The target is a DUF4388 domain-containing protein from an unclassified Nitrospirota bacterium, and the sequence shown may be one domain of it. The site spans strands carrying Phe24, Leu26 and Asn68 to Glu73, bordered by helical Val10 and Leu14 and a loop from Ser31 to Leu34.

Target sequence: MARIRSFADVLRELHEAKKSGQLFVLVLESSEDLIRIYLKNGEIYYVSYGSATGQDALDIVEYYTFDNATFVEGSTPPAGVVASNFQTEKFISLMAKADKKVRVP

The binder is a 125-residue nanobody, numbered sequentially rather than by an antibody scheme. All structures and substitution effects are computational predictions, not measurements.

Starting nanobody, the initial working design: DVQLVESGGGLVNPGGSLRLSCAASGRTVSTHPMGWFRQAPGKEREFVVAIIFRVPADDAVSLEGRFTISRDNAKNTVYLQINSLRPEDTAVYYCASPGPSFFVRVGDPSSYDYWGQGTLVTVSS

Structure prediction before any mutation:
């Protein structure tokens, strides 16, 4: 049965376990767009929501209601993705402050 | 129960195109990962492409751009479009979906608990 977890806690676990891959998160407000978060050795280096990327995506996602999430291990970003100068701990703190929740298996 | 049923296979000429379908029941294709694999005679099952919720999972680019995955939420169905068919594409094609795990390795058959029975694609030589 799916469980509701703090999104910050999910991110912190991925961060501390030094996971590499993509975290996919559905949002209730859209039937087509979703959040993609790329991690390498636990560090977030790229975020997108639909066609919005990087900081534009970060500015948007705090207003959305997160739903199902899954982590795809070992995947790499699409060709041409440029890593952002991203502060993983600051994003985790932002998600904690916004009290974001996700649904996980 | 999760059930996956592939269809659309058959005999095709080289250079042609084919669209395979995977009708799912007991699982919603828009909220669960879905993947396509293939197995040629005498070979191990090979990853083709996957879709994670609504986004195609670009795996290894080794399968080239000839394979495209899409979904139809109203029909709860996932499609595999195969273009520029070659004799080496001859295989049984399988639709698959992972089990109840937060972690998924899309190219790894062991991440998938649910499999269809497959549909045979034969490309004439």
């Amino acid at each position: 049965m799916a469980r509701i977890r703090s999104f910050a806690d999910v991110l912190r676990e991925l961060h501390e376990a030094k996971k590499s891959g993509q975290l996919f998160v559905l949002v209730l407000e859209s039937s087509e767009d979703l959040i993609r978060i790329y991690l390498k050795n636990g560090e977030i280096y790229y975020v997108s929501y639909g066609s919005a990327t990087g900081q534009d995506a970060l500015d948007i996602v705090e207003y959305y209601t997160f739903d199902n999430a899954t982590f795809v291990e070992g995947s790499t970003p699409p060709a041409g993705v440029v890593a952002s100068n991203f502060q993983t701990e600051k994003f985790i703190s932002l998600m904690a402050k916004a009290d974001k929740k996700v649904r996980v298996p | 129960d999760v059930q996956l049923v592939e269809s659309g296979g058959g005999l095709v000429n080289p250079g042609g195109s084919l669209r395979l379908s995977c009708a799912a029941s007991g699982r919603t294709v828009s909220t669960h990962p879905m993947g396509w694999f293939r197995q040629a005679p005498g070979k191990e099952r090979e990853f083709v492409v996957a879709i994670i919720f609504r986004v195609p999972a670009d795996d290894a680019v080794s399968l080239e751009g000839r394979f495209t995955i899409s979904r139809d939420n109203a029909k709860n169905t996932v499609y595999l479009q195969i273009n520029s068919l070659r004799p080496e594409d001859t295989a049984v094609y399988y639709c698959a979906s992972p089990g109840p795990s937060f972690f998924v390795r899309v190219g790894d058959p062991s991440s998938y608990d649910y499999w269809g029975q497959g549909t045979l694609v034969t490309v004439s030589s």

## Mutant 1: positions 30 and 57

Ser30→Arg replaces a CDR1 residue that grazes target Leu26, and Ala57→Phe a CDR2 residue with no stable contact. The pair is predicted to strengthen binding and becomes the working design. Arg30 remains peripheral, while Phe57 lies against target Phe24 and Val72. Covering this hydrophobic patch is the likelier benefit, although neither substitution is tested alone.

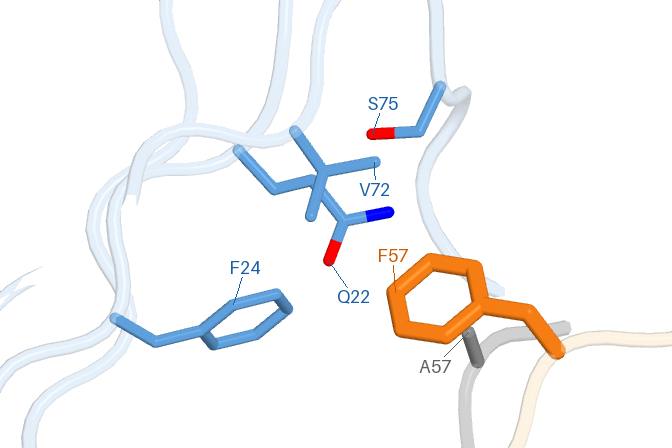
Ala57→Phe near target Gln22, Phe24, Val72 and Ser75, with the old side chain gray, the new one orange and target residues blue. Here and below, any dashes link polar atoms that lie close in one sampled model; a bond that most other predictions lack is treated as absent in the text.

## Mutant 2: positions 53 and 57

Phe53→Leu and Phe57→Ile remove two CDR2 rings. Phe53 touches target Phe24, Leu26, Leu34 and Asn68 to Thr70, and Phe57 touches Phe24 and Val72. The mutant is expected to be a much weaker binder. Ile57 keeps both partners, but Leu53 reaches only Phe24 and Leu26, suggesting that leucine underfills this space.

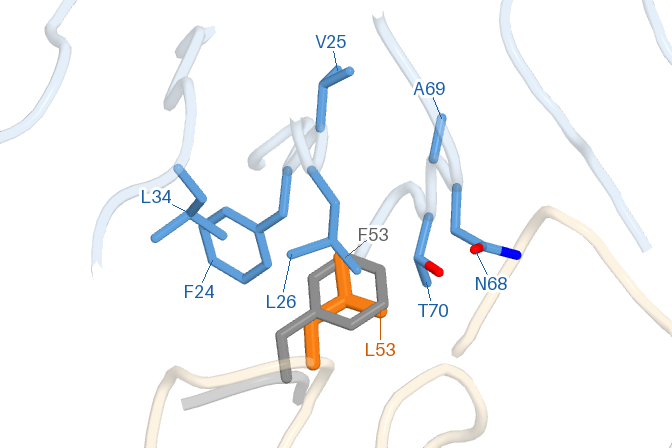
Phe53→Leu with target Phe24, Leu26, Leu34 and Asn68 to Thr70.

## Mutant 3: position 104

Val104→Thr alters a CDR3 residue that touches target Thr70 and forms backbone hydrogen bonds with Phe71 and Glu73. This is predicted to weaken binding. The backbone bonds persist, but the Thr70 contact disappears. Threonine resembles valine in shape, so the cost may come from placing a hydroxyl where a methyl group sat.

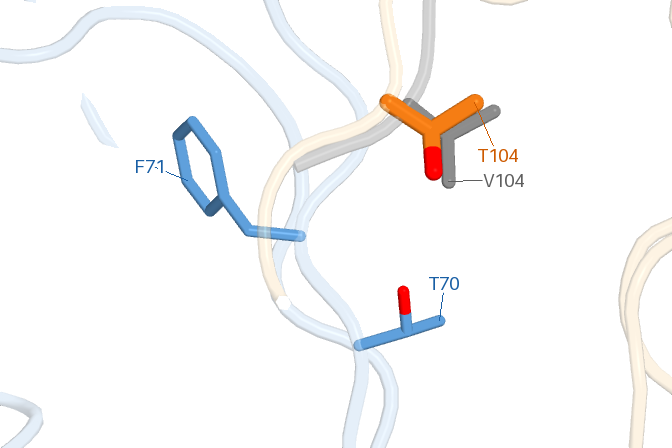
Val104→Thr beside target Thr70 and Phe71.

## Mutant 4: positions 53 and 103

Phe53→Ser removes the ring beside target Phe24, Leu26 and Leu34, and Phe103→Pro removes the CDR3 ring touching Leu14, Lys19, Phe71 and Glu73. Predicted binding weakens greatly, and the complex cannot be modelled reliably. Serine may leave a cavity and proline may distort CDR3, but their effects cannot be separated.

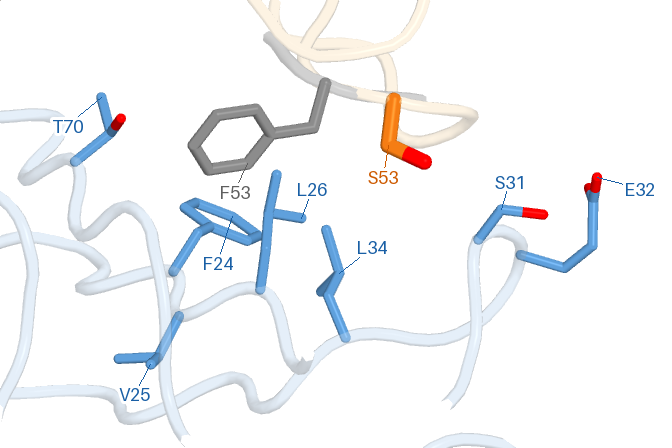
Phe53→Ser with target Phe24, Leu26, Leu34 and Thr70.

## Mutant 5: position 57

Phe57→Leu exchanges the ring on target Phe24 and Val72 for an aliphatic chain. Predicted binding is essentially unchanged, so the working design keeps Phe57. Leucine reaches both partners, implying that this patch needs hydrophobic bulk more than aromaticity.

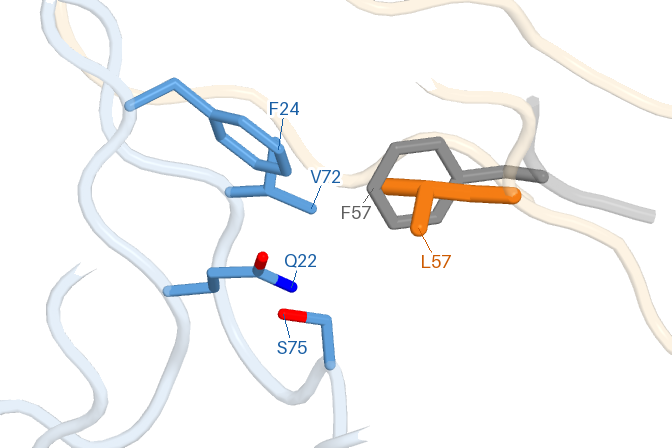
Phe57→Leu near target Phe24 and Val72.

## Mutant 6: positions 52 and 57

Phe57→Leu is now combined with Ile52→Val, which shortens a CDR2 residue touching target Phe24, Thr70 and Val72. The mutant is expected to bind about as well as the working design and is not retained. Both new residues contact Phe24 and Val72. Val52 loses Thr70, but isoleucine's extra carbon appears dispensable.

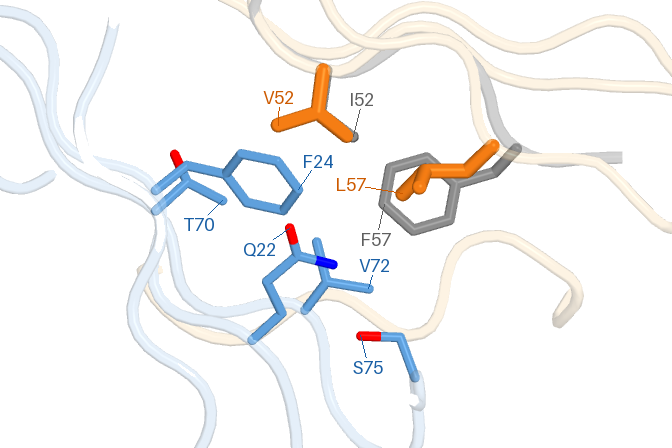
Ile52→Val and Phe57→Leu with target Phe24, Thr70 and Val72.

## Mutant 7: positions 57 and 102

Phe57→Met changes the residue on target Phe24 and Val72. Phe102→Leu shrinks a CDR3 residue whose many target partners include Val10, Leu14, Leu23, Phe71 and Val104. No appreciable change in binding is predicted, and neither substitution is kept. Met57 preserves its contacts. Leu102 no longer reaches the helix but still touches target Thr70, Phe71 and Val104 and keeps its backbone hydrogen bond with Phe71, which may be enough.

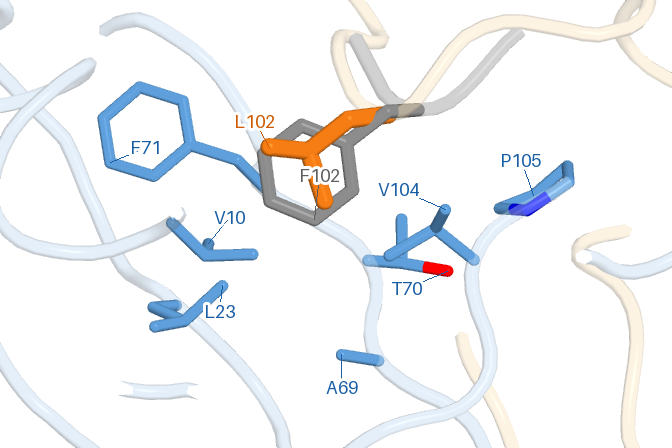
Phe102→Leu among target Val10, Leu23, Phe71 and Val104.

## Mutant 8: positions 57 and 104

Phe57→Thr puts a small polar residue in place of the ring on target Phe24 and Val72, and Val104→Glu introduces a charge at the position touching Thr70. Together they are predicted to weaken binding sharply. Thr57 makes no lasting contact, and Glu104 retains only the backbone hydrogen bonds. Both uncovering the hydrophobic patch and confining a carboxylate at the interface could contribute.

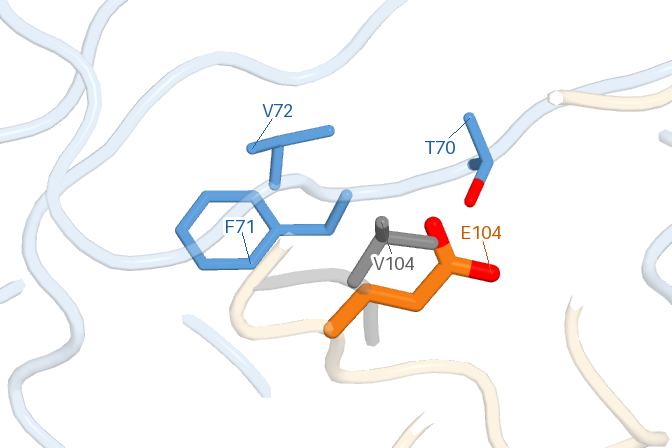
Val104→Glu beside target Thr70, Phe71 and Val72.

## Mutant 9: position 105

Arg105→Tyr replaces the CDR3 residue that forms a salt bridge with target Glu73. A far weaker binder is expected. Tyrosine still touches Glu73 and hydrogen bonds to it, but a neutral hydroxyl apparently cannot stand in for a positive charge beside this carboxylate.

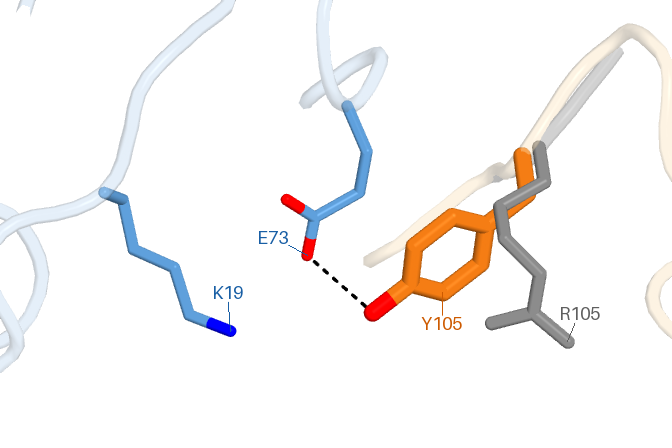
Arg105→Tyr near target Lys19 and Glu73.

## Mutant 10: positions 52 and 53

Ile52→Val trims the residue touching target Phe24, Thr70 and Val72. Phe53→Tyr adds a hydroxyl to the ring lying among Phe24, Leu26, Leu34 and Asn68 to Thr70. The mutant is expected to be a stronger binder and becomes the working design. Val52 keeps its partners, while Tyr53 preserves most ring contacts and adds hydrogen bonds to target Thr70 and the Ala69 backbone. These bonds probably explain the gain, since Val52 made little difference in mutant 6.

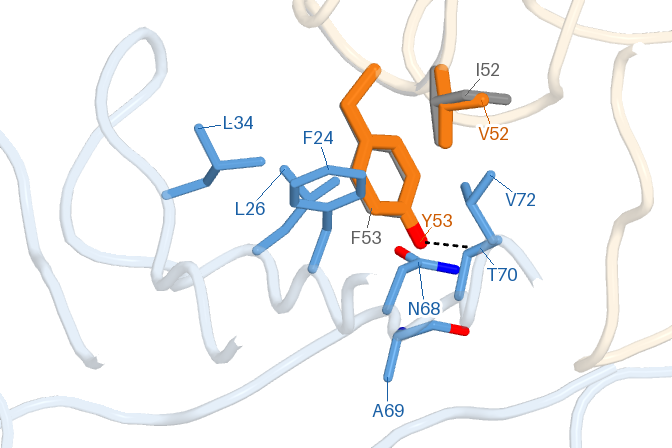
Ile52→Val and Phe53→Tyr with target Phe24, Leu26, Leu34, Ala69, Thr70 and Val72.

## Mutant 11: position 28

Thr28→Ser removes a methyl group from a CDR1 residue with no persistent target contact. Predicted binding stays much the same, and Thr28 remains. Serine also lies clear of the interface, presumably leaving the target indifferent to the exchange.

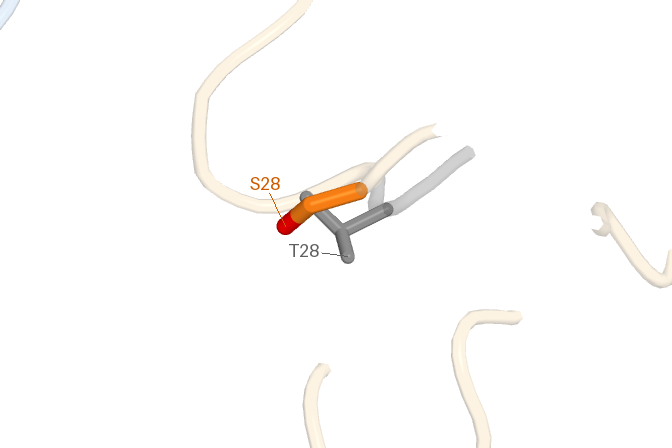
Thr28→Ser, with no target residue close enough to be drawn.

## Mutant 12: position 105

Arg105→Lys changes the cation paired with target Glu73. The expected binding is comparable, and the working design keeps arginine. Lysine touches Glu73 without a defined salt bridge. Taken with mutant 9, this suggests that nearby positive charge matters more than the exact pairing geometry.

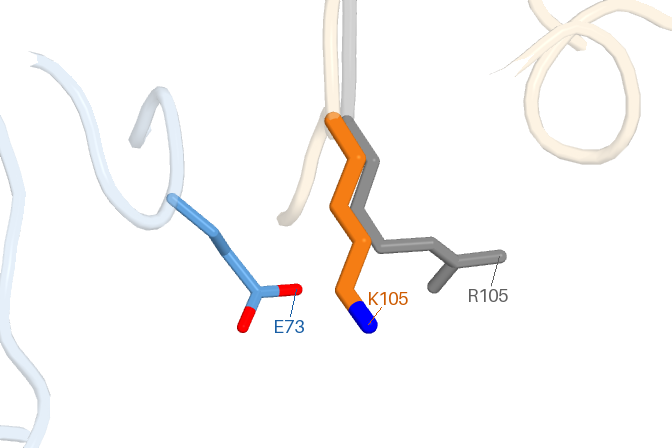
Arg105→Lys beside target Glu73.

## Mutant 13: positions 53 and 105

Tyr53→Leu removes the ring that hydrogen bonds to target Ala69 and Thr70, and Arg105→Tyr removes the salt bridge to Glu73. The combination is predicted to weaken binding. Leu53 touches only Phe24, Leu26 and Thr70, with no hydrogen bonds, and Tyr105 merely rests against Glu73. Both losses are plausible causes, in line with mutants 2 and 9.

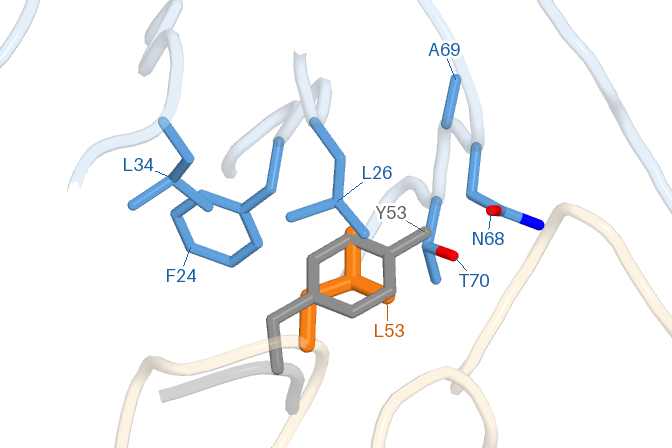
Tyr53→Leu with target Phe24, Leu26, Leu34, Ala69 and Thr70.

## Mutant 14: position 54

Arg54→Glu reverses the charge of a CDR2 residue that touches target Glu32 and Leu34, hydrogen bonds to the Glu32 backbone and lies near Arg36. The predicted effect on binding is negligible, so Arg54 stays. Glu54 contacts only Leu34. Relief of the repulsion from target Arg36 may offset the lost hydrogen bond, or this loop may simply contribute little.

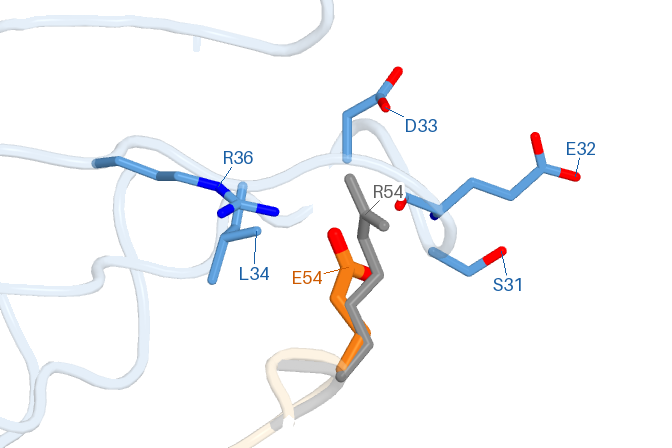
Arg54→Glu near target Glu32, Leu34 and Arg36.

## Mutant 15: position 103

Phe103→Val shrinks the residue touching target Leu14, Lys19, Phe71 and Glu73. This is predicted to strengthen binding, and the mutant becomes the working design. Val103 touches only Phe71 and Glu73, while neighboring Phe102 gains target Glu13 and loses Leu23 and Ala69. The contacts do not explain the improvement, although valine's preference for extended conformations might help CDR3 pair with the target strand.

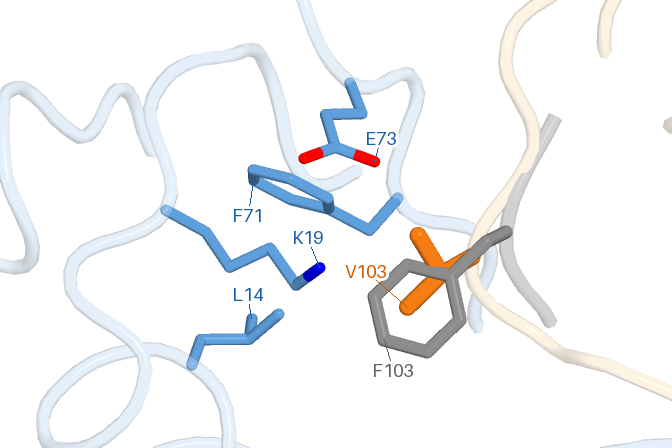
Phe103→Val with target Leu14, Lys19, Phe71 and Glu73.

## Mutant 16: position 33

Pro33→Tyr places a large aromatic residue at a CDR1 position that only brushes target Thr70. The result is expected to be a weaker binder. Tyr33 makes equally marginal contact, so the interface offers no clear explanation. Proline may help hold the nanobody's loops in shape.

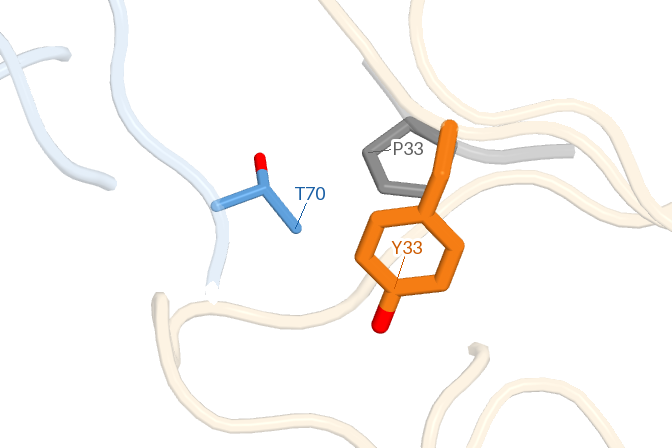
Pro33→Tyr near target Thr70.

## Mutant 17: positions 30 and 57

Arg30→Ser and Phe57→Ala restore two starting residues. Arg30 skims target Leu26, whereas Phe57 now touches Phe24, Val72 and Ser75. Predicted binding weakens. Ser30 is just as peripheral, but Ala57 loses all stable contact. This mirrors mutant 1 and again points to position 57 without isolating it.

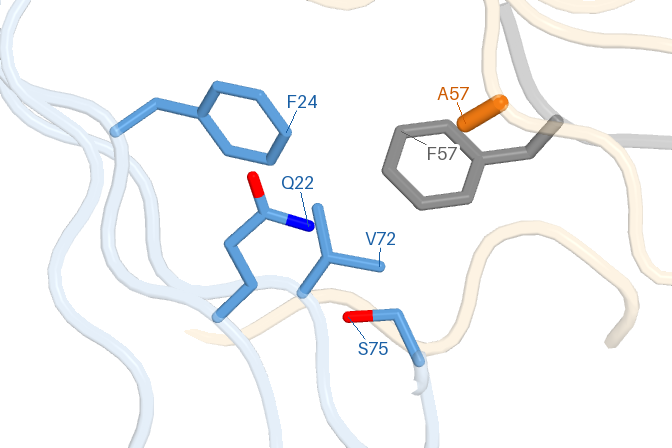
Phe57→Ala with target Phe24, Val72 and Ser75.

## Mutant 18: positions 33 and 105

Pro33→Arg adds a long cation at the position grazing target Thr70, and Arg105→Leu removes the one paired with Glu73. The mutant is expected to be a much weaker binder. Arg33 hydrogen bonds to Thr70, but binder Tyr53 loses its own bonds to that residue, and Leu105 scarcely reaches Glu73. The new bond may therefore displace better ones, compounding the loss of charge at position 105.

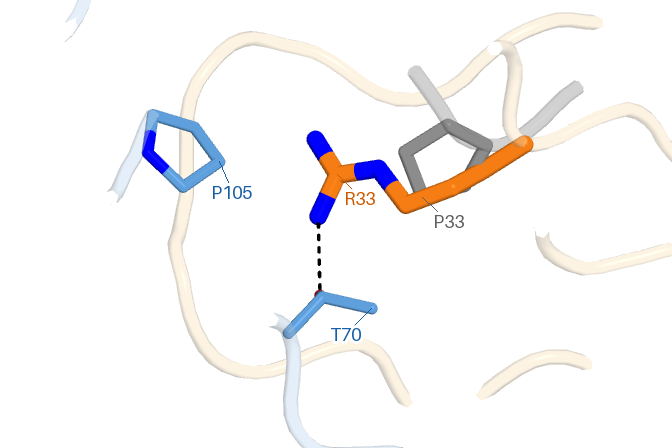
Pro33→Arg near target Thr70 and Pro105.

## Mutant 19: positions 103 and 105

Val103→Pro changes the residue touching target Phe71 and Glu73, and Arg105→Lys the salt-bridge partner of Glu73. The pair is predicted to weaken binding. Pro103 keeps both contacts and adds Lys19, and Lys105 touches Glu73 without a salt bridge. Binder Phe102, however, loses its backbone hydrogen bond with target Phe71. Because lysine was tolerated in mutant 12, proline probably does the damage by disturbing the strand pairing.

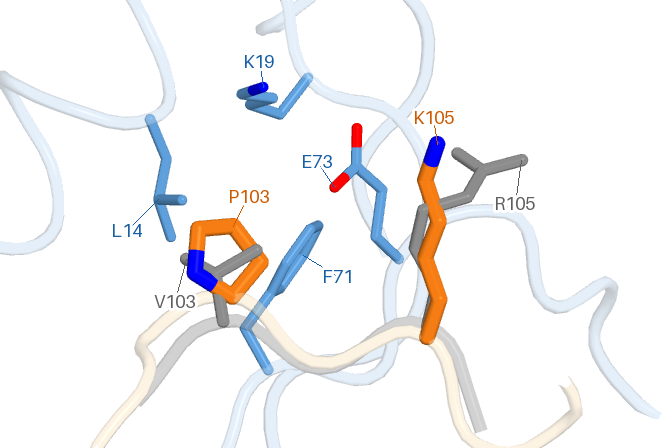
Val103→Pro and Arg105→Lys with target Leu14, Lys19, Phe71 and Glu73.

## The final design and what the target favors

The best design is mutant 15, which carries Ser30→Arg, Ile52→Val, Phe53→Tyr, Ala57→Phe and Phe103→Val. It is expected to be a much stronger binder than the starting nanobody, and its interface is modelled with confidence.

Final sequence: DVQLVESGGGLVNPGGSLRLSCAASGRTVRTHPMGWFRQAPGKEREFVVAIVYRVPFDDAVSLEGRFTISRDNAKNTVYLQINSLRPEDTAVYYCASPGPSFVVRVGDPSSYDYWGQGTLVTVSS

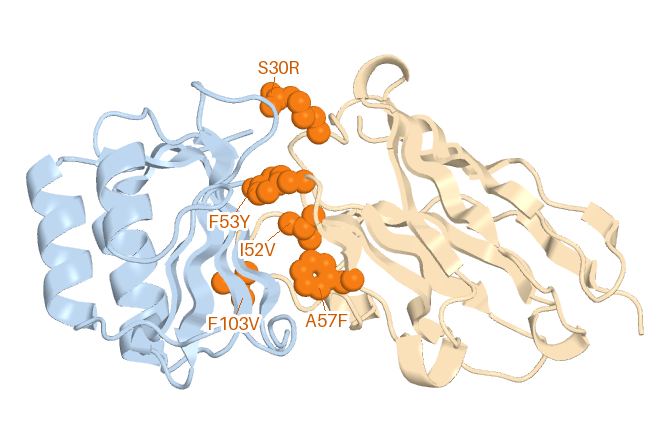
The final complex, with the target pale blue, the binder pale orange and side chains that differ from the start as orange spheres.

The predictions favor a binder that covers the hydrophobic surface around target Phe24 with CDR2. Binder position 53 appears to need an aromatic ring, preferably tyrosine, which also hydrogen bonds to target Ala69 and Thr70. Position 57 suits a sizable hydrophobic residue over target Phe24 and Val72, with phenylalanine, leucine and methionine all serving. Position 52 accepts valine or isoleucine, and position 54 tolerates either charge.

In CDR3, the predictions favor backbone pairing of binder residues 102 and 104 with target Phe71 and Glu73. The preferred side chains are phenylalanine or leucine at 102, valine at 103 and 104, and arginine or lysine at 105, next to target Glu73.

The predictions argue against polar residues at binder position 104, neutral residues at 105 and bulky replacements for Pro33. They also disfavor smaller side chains at 53, small ones at 57 and proline at 103, although that evidence comes from paired substitutions. Larger contact area alone is a poor guide, since the smaller valine is favored over phenylalanine at position 103.